The target is a fibroblast growth factor from stony corals (Scleractinia), a member of a family of signalling proteins. The binder is an 89-residue helical miniprotein. Nothing here rests on binding measurements: every structure and every outcome is a prediction.

Target sequence: MLMPKSILSHRKRRKESEEDGKSNMGRRRKLYCINGQYLEITDEGRVKGTRNYHSPHVVLELVPVARDLIHIRGVHTGFYLAVNKCGEVYTTMMKNEECIFREKLTRNFYDSYCSHKYSRDNLVLGLMKIGASVTTTRSERFRKEHEGQFITMITF

Starting binder: MSFMTFLRTLDEKDLKEAAKEVKKLIAELKKKGETEKNVKKYAKKILKVVKKKLKKYKDKRLVKRLAISLMIEYLPHFPELIHKVVKGE

Backbone model:
Amino acid sequence: MLMPKSILSHRKRRKESEEDGKSNMGRRRKLYCINGQYLEITDEGRVKGTRNYHSPHVVLELVPVARDLIHIRGVHTGFYLAVNKCGEVYTTMMKNEECIFREKLTRNFYDSYCSHKYSRDNLVLGLMKIGASVTTTRSERFRKEHEGQFITMITF
Amino acid sequence: MSFMTFLRTLDEKDLKEAAKEVKKLIAELKKKGETEKNVKKYAKKILKVVKKKLKKYKDKRLVKRLAISLMIEYLPHFPELIHKVVKGE
């Protein structure tokens, strides 16, 4: 695999975006869950895990909203990730308050994401190992197969 | 502070210098072969260099977290091994 102009072009866009000052387009990322899956947002607006890191749908944009607060957007599809009051993960083309996630660094040096709007419920985003579904769980109600720890892969 | 917030405050020159050293050590590792033993050895070497290059940044946890991301970019098949090594240092 050759890594020429596309990598250089990608780093250049990142630099120009940051040097222009304010939050503009956010940054491109892949969210690798420690259970071995990447979070993806499909053309149909479905959210799931995949082990295919070559999928264009695993390329996300983490758009800053405020300190430690972000939107998570599928770069290819334009869908924003969201969590409703019931803890269900969905996507939408129209940003709303349910699209705001708080990013935290865990004590184990992973990234976690939880609903900002429903912070009292501690709705932590994660992937189910079996079935590749993406859902939330309450921090005090741990499900054995739900993994909410991610490594956010940087795109330079 | 979250990792995303840290990345936005990080001096681009410092990031580029750290990334350059990481790339150099990754090239050495690839030449020797990406065995579990070699990946462990080089993950420790890379962490040490990143900590040295970024010693002006007070939050050591965020520097370690950055080192993980820089390594995983070039070693995407070893995310858990890299993380375990960094956590243990």

The site is mostly strands and loops. The binder's N-terminus and first helix lie against target Pro64, Asp68, Ile70 and Glu103. Its fourth helix covers target Leu105, Phe109, Asp111 and the C-terminal stretch from Ile151 to Phe156, while its fifth reaches target Tyr32, Asn108 and Tyr110. Each mutation is made in the binder and judged against the current lead, initially the starting sequence.

The first mutant combines Phe3→Tyr, Arg65→Met and Ile68→Met. Phe3 and Ile68 only graze the target, while Arg65 lies against target Leu105, forms a salt bridge with Asp111 and hydrogen-bonds to the Thr152 backbone. The set is predicted to be tolerated, and the lead stays. Met65 rests on target Leu105, Phe109 and Tyr110, Tyr3 meets Thr152, and Met68 meets Ile151. Added packing may offset the lost polar bonds.

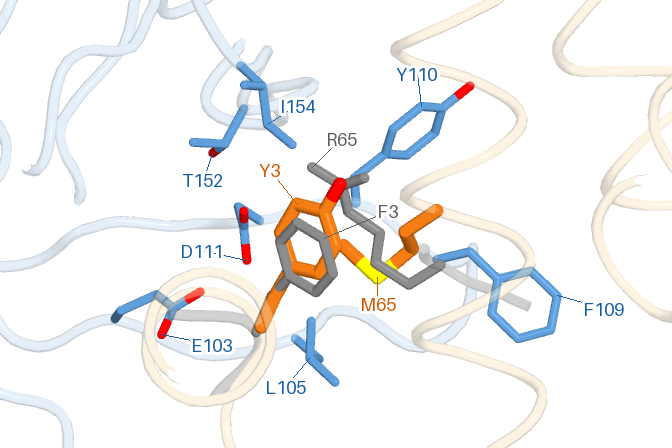
Arg65→Met and Phe3→Tyr near target Leu105, Phe109, Asp111 and Thr152, with old side chains gray, new ones orange and target residues blue. In every panel, a dashed line is a polar contact in that particular model; a bond that most other predictions lack is treated as absent in the text.

Met4→Phe changes a first-helix residue that sits on target Pro64 and Ile70 and bonds to Glu103 through its backbone. The modelled interaction is essentially unchanged. The ring keeps these contacts and adds target Arg27 and Leu62, so covering more surface here brings no evident benefit.

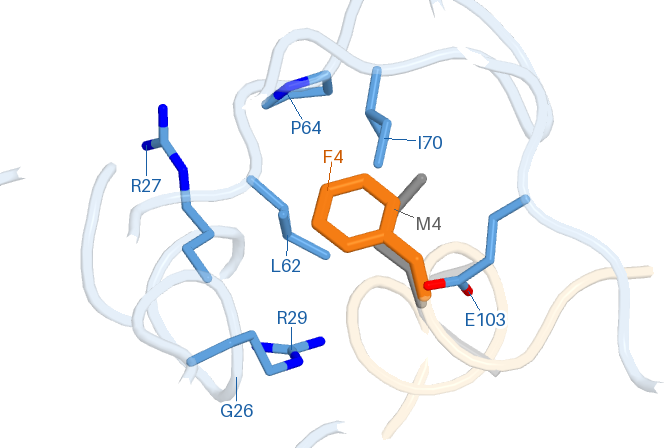
Met4→Phe among target Arg27, Leu62, Pro64, Ile70 and Glu103.

Next door, Thr5 hydrogen-bonds to both the side chain and the backbone of target Asp68. Thr5→His is predicted to bind worse. Histidine leans on target Arg67 instead, the binder shifts, and Met4 loses its backbone bond to target Glu103. The larger ring probably cannot reproduce the close fit of the threonine hydroxyl.

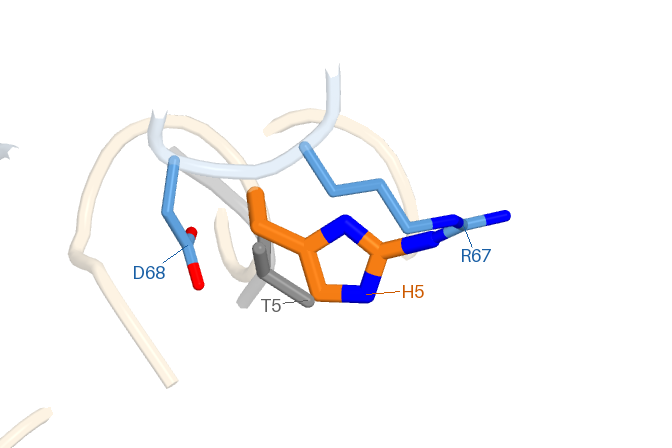
Thr5→His beside target Arg67 and Asp68, with the old binder laid onto the new pose.

Thr5→Tyr comes with Glu12→Asn and Glu80→Trp. Thr5 holds target Asp68, Glu12 in the second helix has no lasting partner, and Glu80 in the fifth hydrogen-bonds to target Tyr32. This combination is expected to hurt. Tyr5 trades target Asp68 for Arg67, Trp80 moves to target Ile34, and Asn12 stays free. Losing the bonds at position 5 is a plausible cause, as with histidine, though the other mutations may contribute.

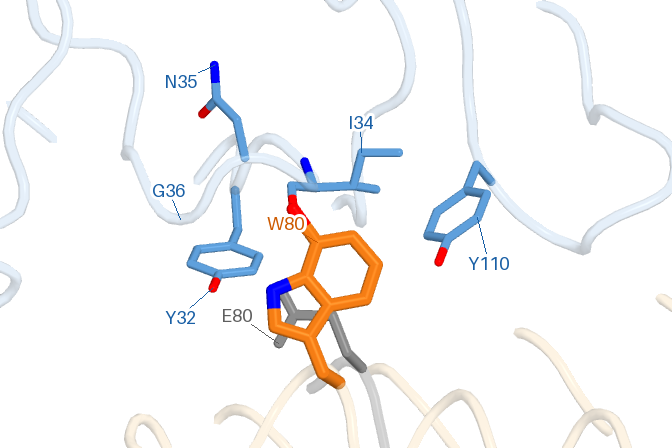
Glu80→Trp near target Tyr32, Ile34 and Tyr110.

Arg61→His alters a fourth-helix side chain lying across target Leu105 and Phe109. By the model, this mutant is less likely to bind. Histidine keeps both neighbours and adds target Arg107 and a bond to the Thr106 backbone, but the binder shifts. The contacts alone do not explain the decline.

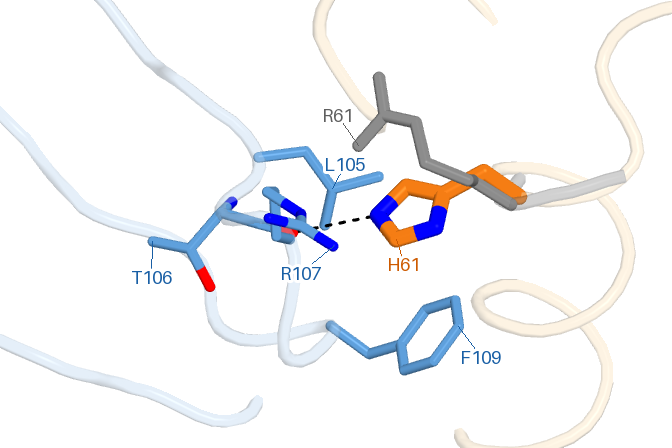
Arg61→His beside target Leu105, Thr106, Arg107 and Phe109.

In the mutant carrying Leu7→Ala, Leu15→Ile and Lys64→Arg, the original residues touch target Ile154, Phe156 and Phe109, respectively. The modelled interaction gets weaker. Ala7 and Arg64 only brush the target, Ile15 moves to target Ile154, and in the shifted pose binder Ser2 lets go of target Asp68. Thinner packing may unsettle the N-terminus, but no single mutation can be blamed.

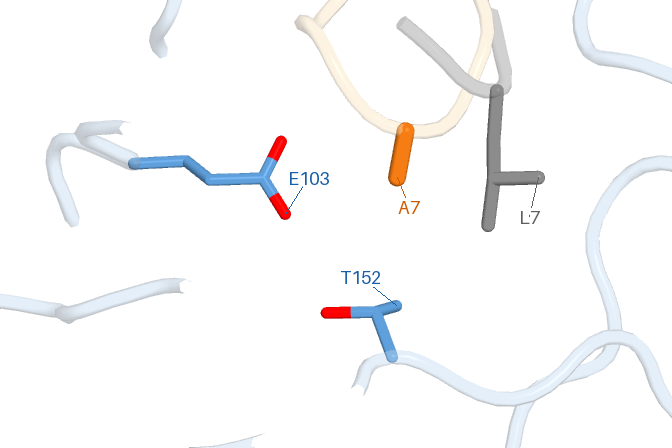
Leu7→Ala with target Glu103 and Thr152, the old binder laid onto the new pose.

Glu12→Arg, Arg61→Ala and Leu70→Gln change a free residue, one covering target Leu105 and Phe109, and one resting on target Phe156. Together they are predicted to be damaging. Arg12 finds target Lys22, but Ala61 retains only Phe109 and Gln70 has no steady partner. Reduced hydrophobic contact along the fourth helix is a likely reason.

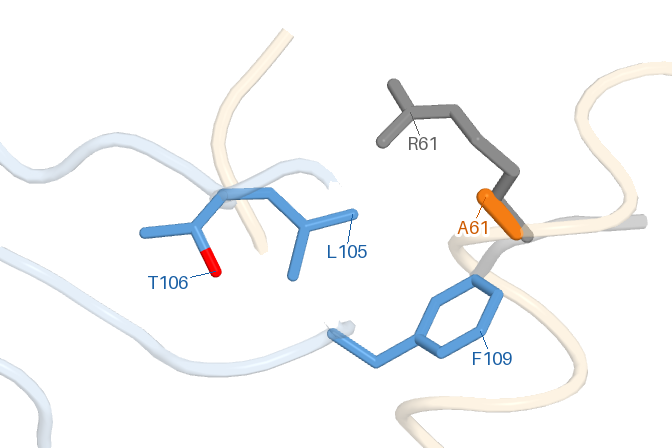
Arg61→Ala next to target Leu105, Thr106 and Phe109.

Another mutant joins Phe3→Leu, Glu73→Asp and His83→Arg. Phe3 is marginal to the interface, Glu73 lies against target Phe156, and His83 hydrogen-bonds to target Tyr110 and the Asn108 backbone. It is predicted to bind far better and becomes the current lead. Asp73 forms a salt bridge with target Lys30 and touches Met153. Arg83 preserves the histidine's bonds while reaching target Ile151, and Leu3 remains marginal. The charge pair and the longer reach could both help, though neither is tested alone.

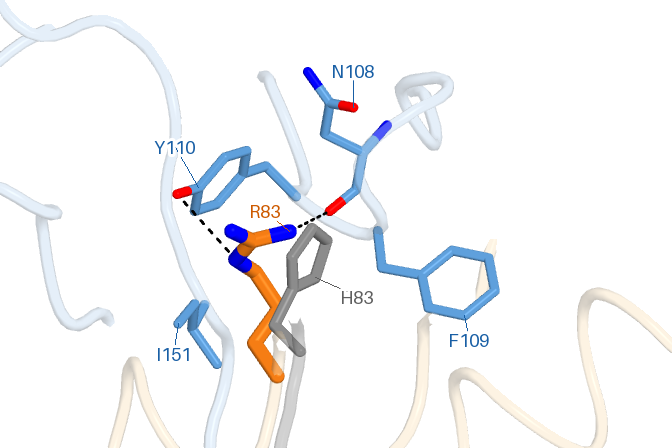
His83→Arg among target Asn108, Phe109, Tyr110 and Ile151.

Ser2→Lys, Arg8→Tyr and Glu80→Tyr are tried on this new lead, where Ser2 hydrogen-bonds to target Asp68 and Glu103, Arg8 lies on Pro64, and Glu80 now bonds to Tyr110. The mutant is far less likely to bind, by the model. No reliable pose emerges, so there are no new contacts to read. Lysine might seem suited to the acidic pair but may not fit where serine does; either tyrosine could also be responsible.

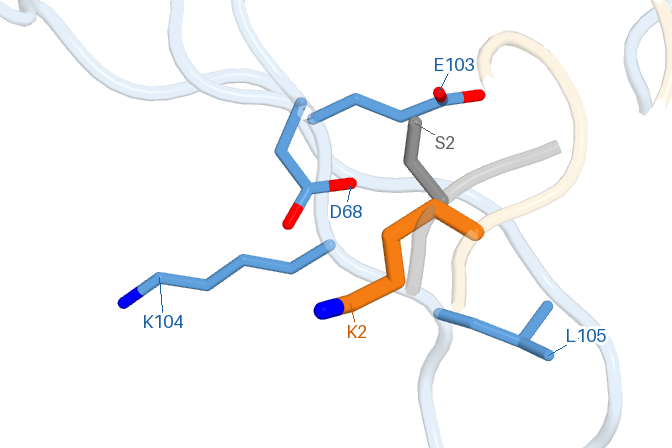
Ser2→Lys with target Asp68, Glu103, Lys104 and Leu105.

Glu12→Lys, Arg65→Lys and Tyr74→Gly come next. Glu12 is free and Tyr74 skims target Phe156, whereas Arg65 lies on target Leu105 and Phe109, pairs with Asp111, and bonds to Thr152 and the Phe109 backbone. Predicted binding stays about level, and the lead is unchanged. Lys65 keeps all but the Thr152 bond, Lys12 grazes target Ser23, and Gly74 has no partner. The mutations could be individually neutral or could cancel out.

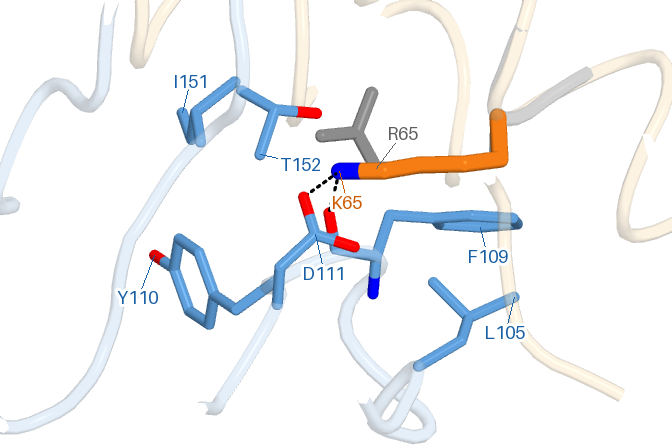
Arg65→Lys with target Leu105, Phe109, Asp111 and Thr152.

Arg8→Gln removes a charge from the first-helix residue resting on target Pro64. It is predicted to be tolerated, without displacing the lead. Glutamine makes the same contact, which suggests that the side chain's aliphatic portion matters more here than its charge.

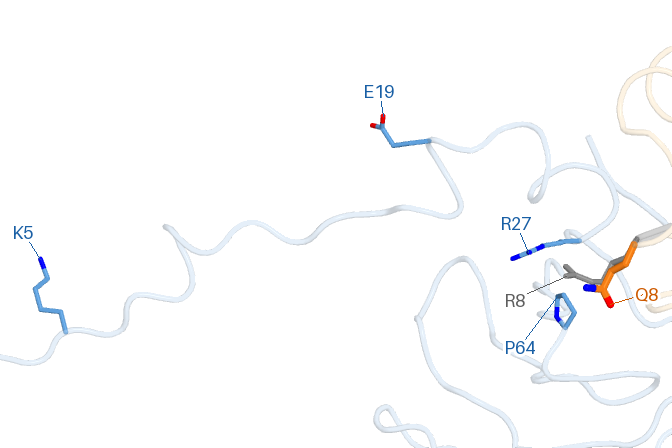
Arg8→Gln near target Arg27 and Pro64.

Leu62→Lys, Leu70→Arg and Ile72→Thr all fall in the fourth helix, where the original residues meet target Leu105, Phe156, and Ile151 with Met153, respectively. The modelled interaction gets much weaker. Each replacement still touches the same partners, but binder Arg61 slips off target Phe109 and Lys65's predecessor in this position, Arg65, loses its bond to that residue's backbone. Charged and polar groups probably suit these hydrophobic surfaces poorly even when contact persists.

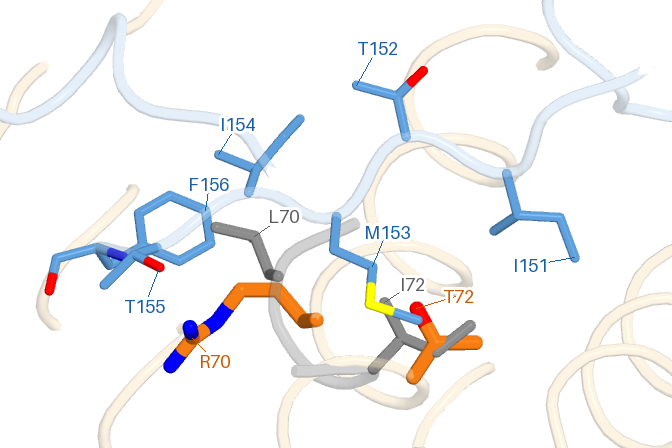
Ile72→Thr and Leu70→Arg along target Ile151, Met153, Ile154 and Phe156.

Leu70→Ile changes only the branching of the side chain against target Phe156. This mutant is predicted to bind far worse. The binder shifts, leaving Ile70 in faint contact with target Pro4 and Ile7, while binder Leu15 and Lys16 lose target Met25 and Ala19 loses Phe156. The position seems to need leucine's shape as well as its hydrophobicity, perhaps because branching near the backbone disturbs helix packing.

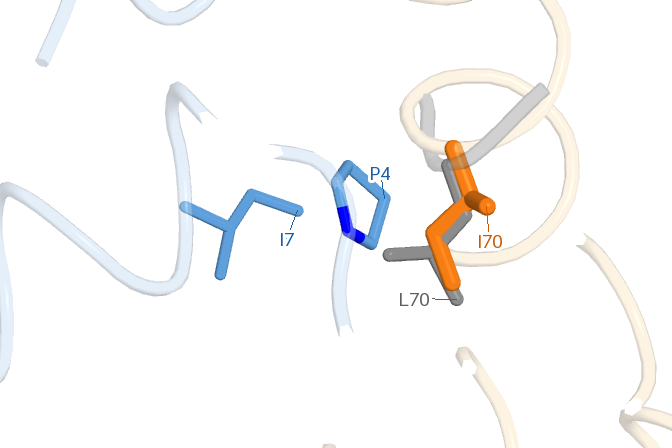
Leu70→Ile with target Pro4 and Ile7, the old binder laid onto the new pose.

Arg65→Met, now alone, replaces the side chain that spans target Leu105 and Phe109 and pairs with Asp111. The model sees little difference in binding. Methionine keeps the packing and gives up the polar bonds, while binder Asp73 gains a bond to target Thr155. The salt bridge appears dispensable when a long, flexible chain still covers this patch.

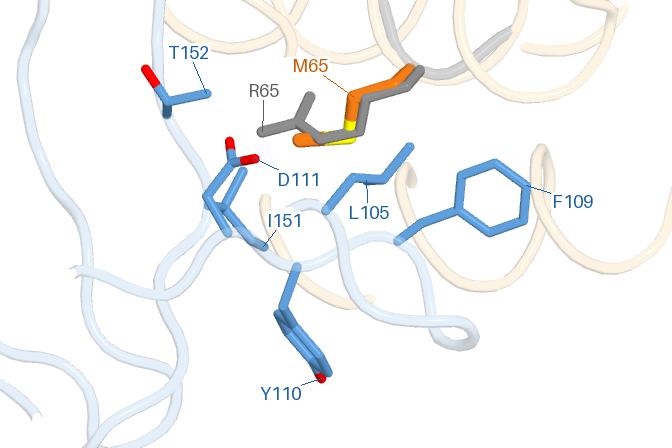
Arg65→Met beside target Leu105, Phe109 and Asp111.

Leu3→Lys, Leu7→Phe and Arg65→Tyr are combined. Leu3 sits at the fringe, Leu7 touches target Gly26 and Ile154, and Arg65 holds its place on target Leu105, Phe109 and Asp111. The change is expected to hurt. Tyr65 retains those neighbours and hydrogen-bonds to Asp111, but Lys3 has no partner and Phe7 moves onto target Pro64 and Ile70. The binder shifts and Ser2 again loses target Asp68, possibly because the new rings displace the first helix.

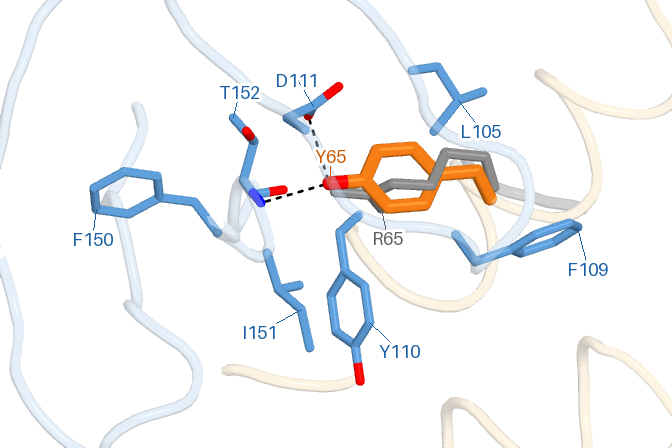
Arg65→Tyr among target Leu105, Phe109, Asp111 and Thr152.

Arg65→Lys by itself swaps one positive side chain for another over target Leu105, Phe109 and Asp111. It is predicted to be advantageous and becomes the current lead. Lysine keeps the packing, the salt bridge and the bond to the Phe109 backbone but drops target Thr152, and binder Lys87 gains a bond to target Asn108. The slimmer tip may fit more easily, though the contacts offer little explanation. The companion mutations may have masked this gain earlier.

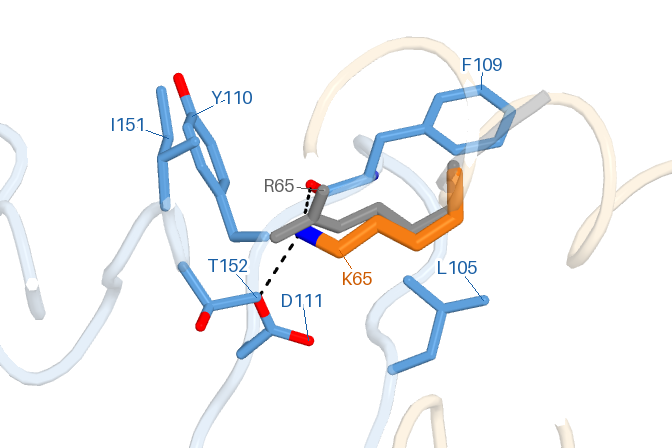
Arg65→Lys alone, with target Leu105, Phe109, Asp111 and Thr152.

Met4→Thr, Leu15→Phe and Lys87→Glu are then made together. Met4 touches target Arg27, Leu62, Pro64 and Ile70, Leu15 touches Met25, and Lys87 bonds to Asn108 while lying against Phe109. The modelled interaction gets stronger, making this the current lead. Thr4 keeps target Pro64 and Ile70 and adds side-chain hydrogen bonds to Arg29 and Glu103. Phe15 spreads over target Met25, Gly26, Ile154 and Phe156, while Glu87 retains only Phe109. The new bonds and broader packing are both plausible contributors, but their shares are unknown.

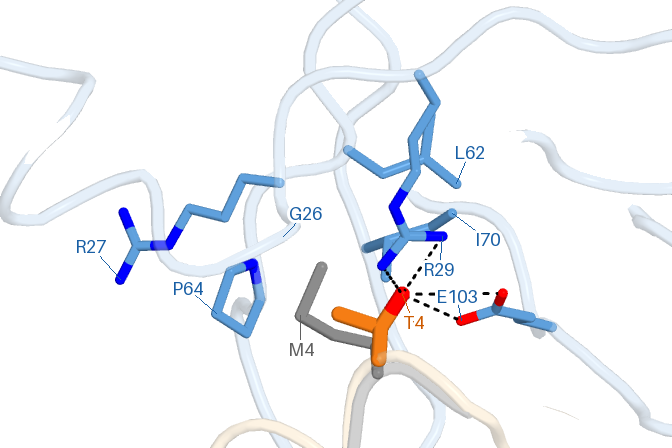
Met4→Thr among target Arg29, Pro64, Ile70 and Glu103.

Thr4→Lys replaces the residue now bonded to target Arg29 and Glu103 and seated on Pro64 and Ile70. It is predicted to be severely damaging, and the model can no longer place the binder reliably. Since methionine and phenylalanine are both accommodated here in the starting background, size alone is an unlikely cause. A positive charge on a hydrophobic patch near target Arg29 is more probably the trouble.

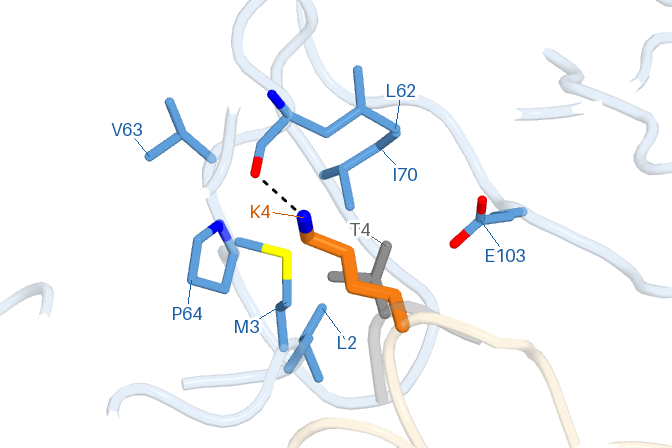
Thr4→Lys with target Leu62, Pro64, Ile70 and Glu103.

The best design overall carries Phe3→Leu, Met4→Thr, Leu15→Phe, Arg65→Lys, Glu73→Asp, His83→Arg and Lys87→Glu. It is predicted to bind far better than the start, with a confidently modelled interface.

Final binder: MSLTTFLRTLDEKDFKEAAKEVKKLIAELKKKGETEKNVKKYAKKILKVVKKKLKKYKDKRLVKKLAISLMIDYLPHFPELIRKVVEGE

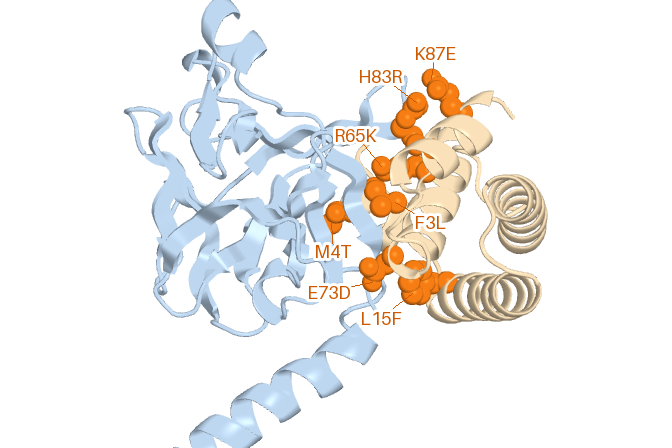
The final complex, with the target pale blue, the binder pale orange and the side chains that differ from the start as orange spheres.

The predictions favor small hydroxyl-bearing residues at the binder's N-terminus: Ser2 and Thr5 against target Asp68, and Thr4 between target Arg29 and Glu103, where a nonpolar side chain also serves. Along the fourth helix they favor Leu62 on target Leu105, Ile72 on Ile151 and Met153, and specifically Leu70 against Ile154 and Phe156. Target Leu105 and Phe109 suit long, flexible side chains, with arginine at binder position 61 and lysine, paired with target Asp111, at 65.

Binder Phe15 over target Met25 and Phe156, Asp73 facing Lys30, and Arg83 at Asn108 and Tyr110 belong to the favored design, although each is supported only as part of a combination. Binder position 8 accepts glutamine. The predictions argue against lysine at position 4, rings at 5, short side chains at 61, isoleucine at 70 and polar replacements across the fourth helix's hydrophobic face. Combinations that pull binder Ser2 off target Asp68 also call for caution, since most are predicted to bind worse.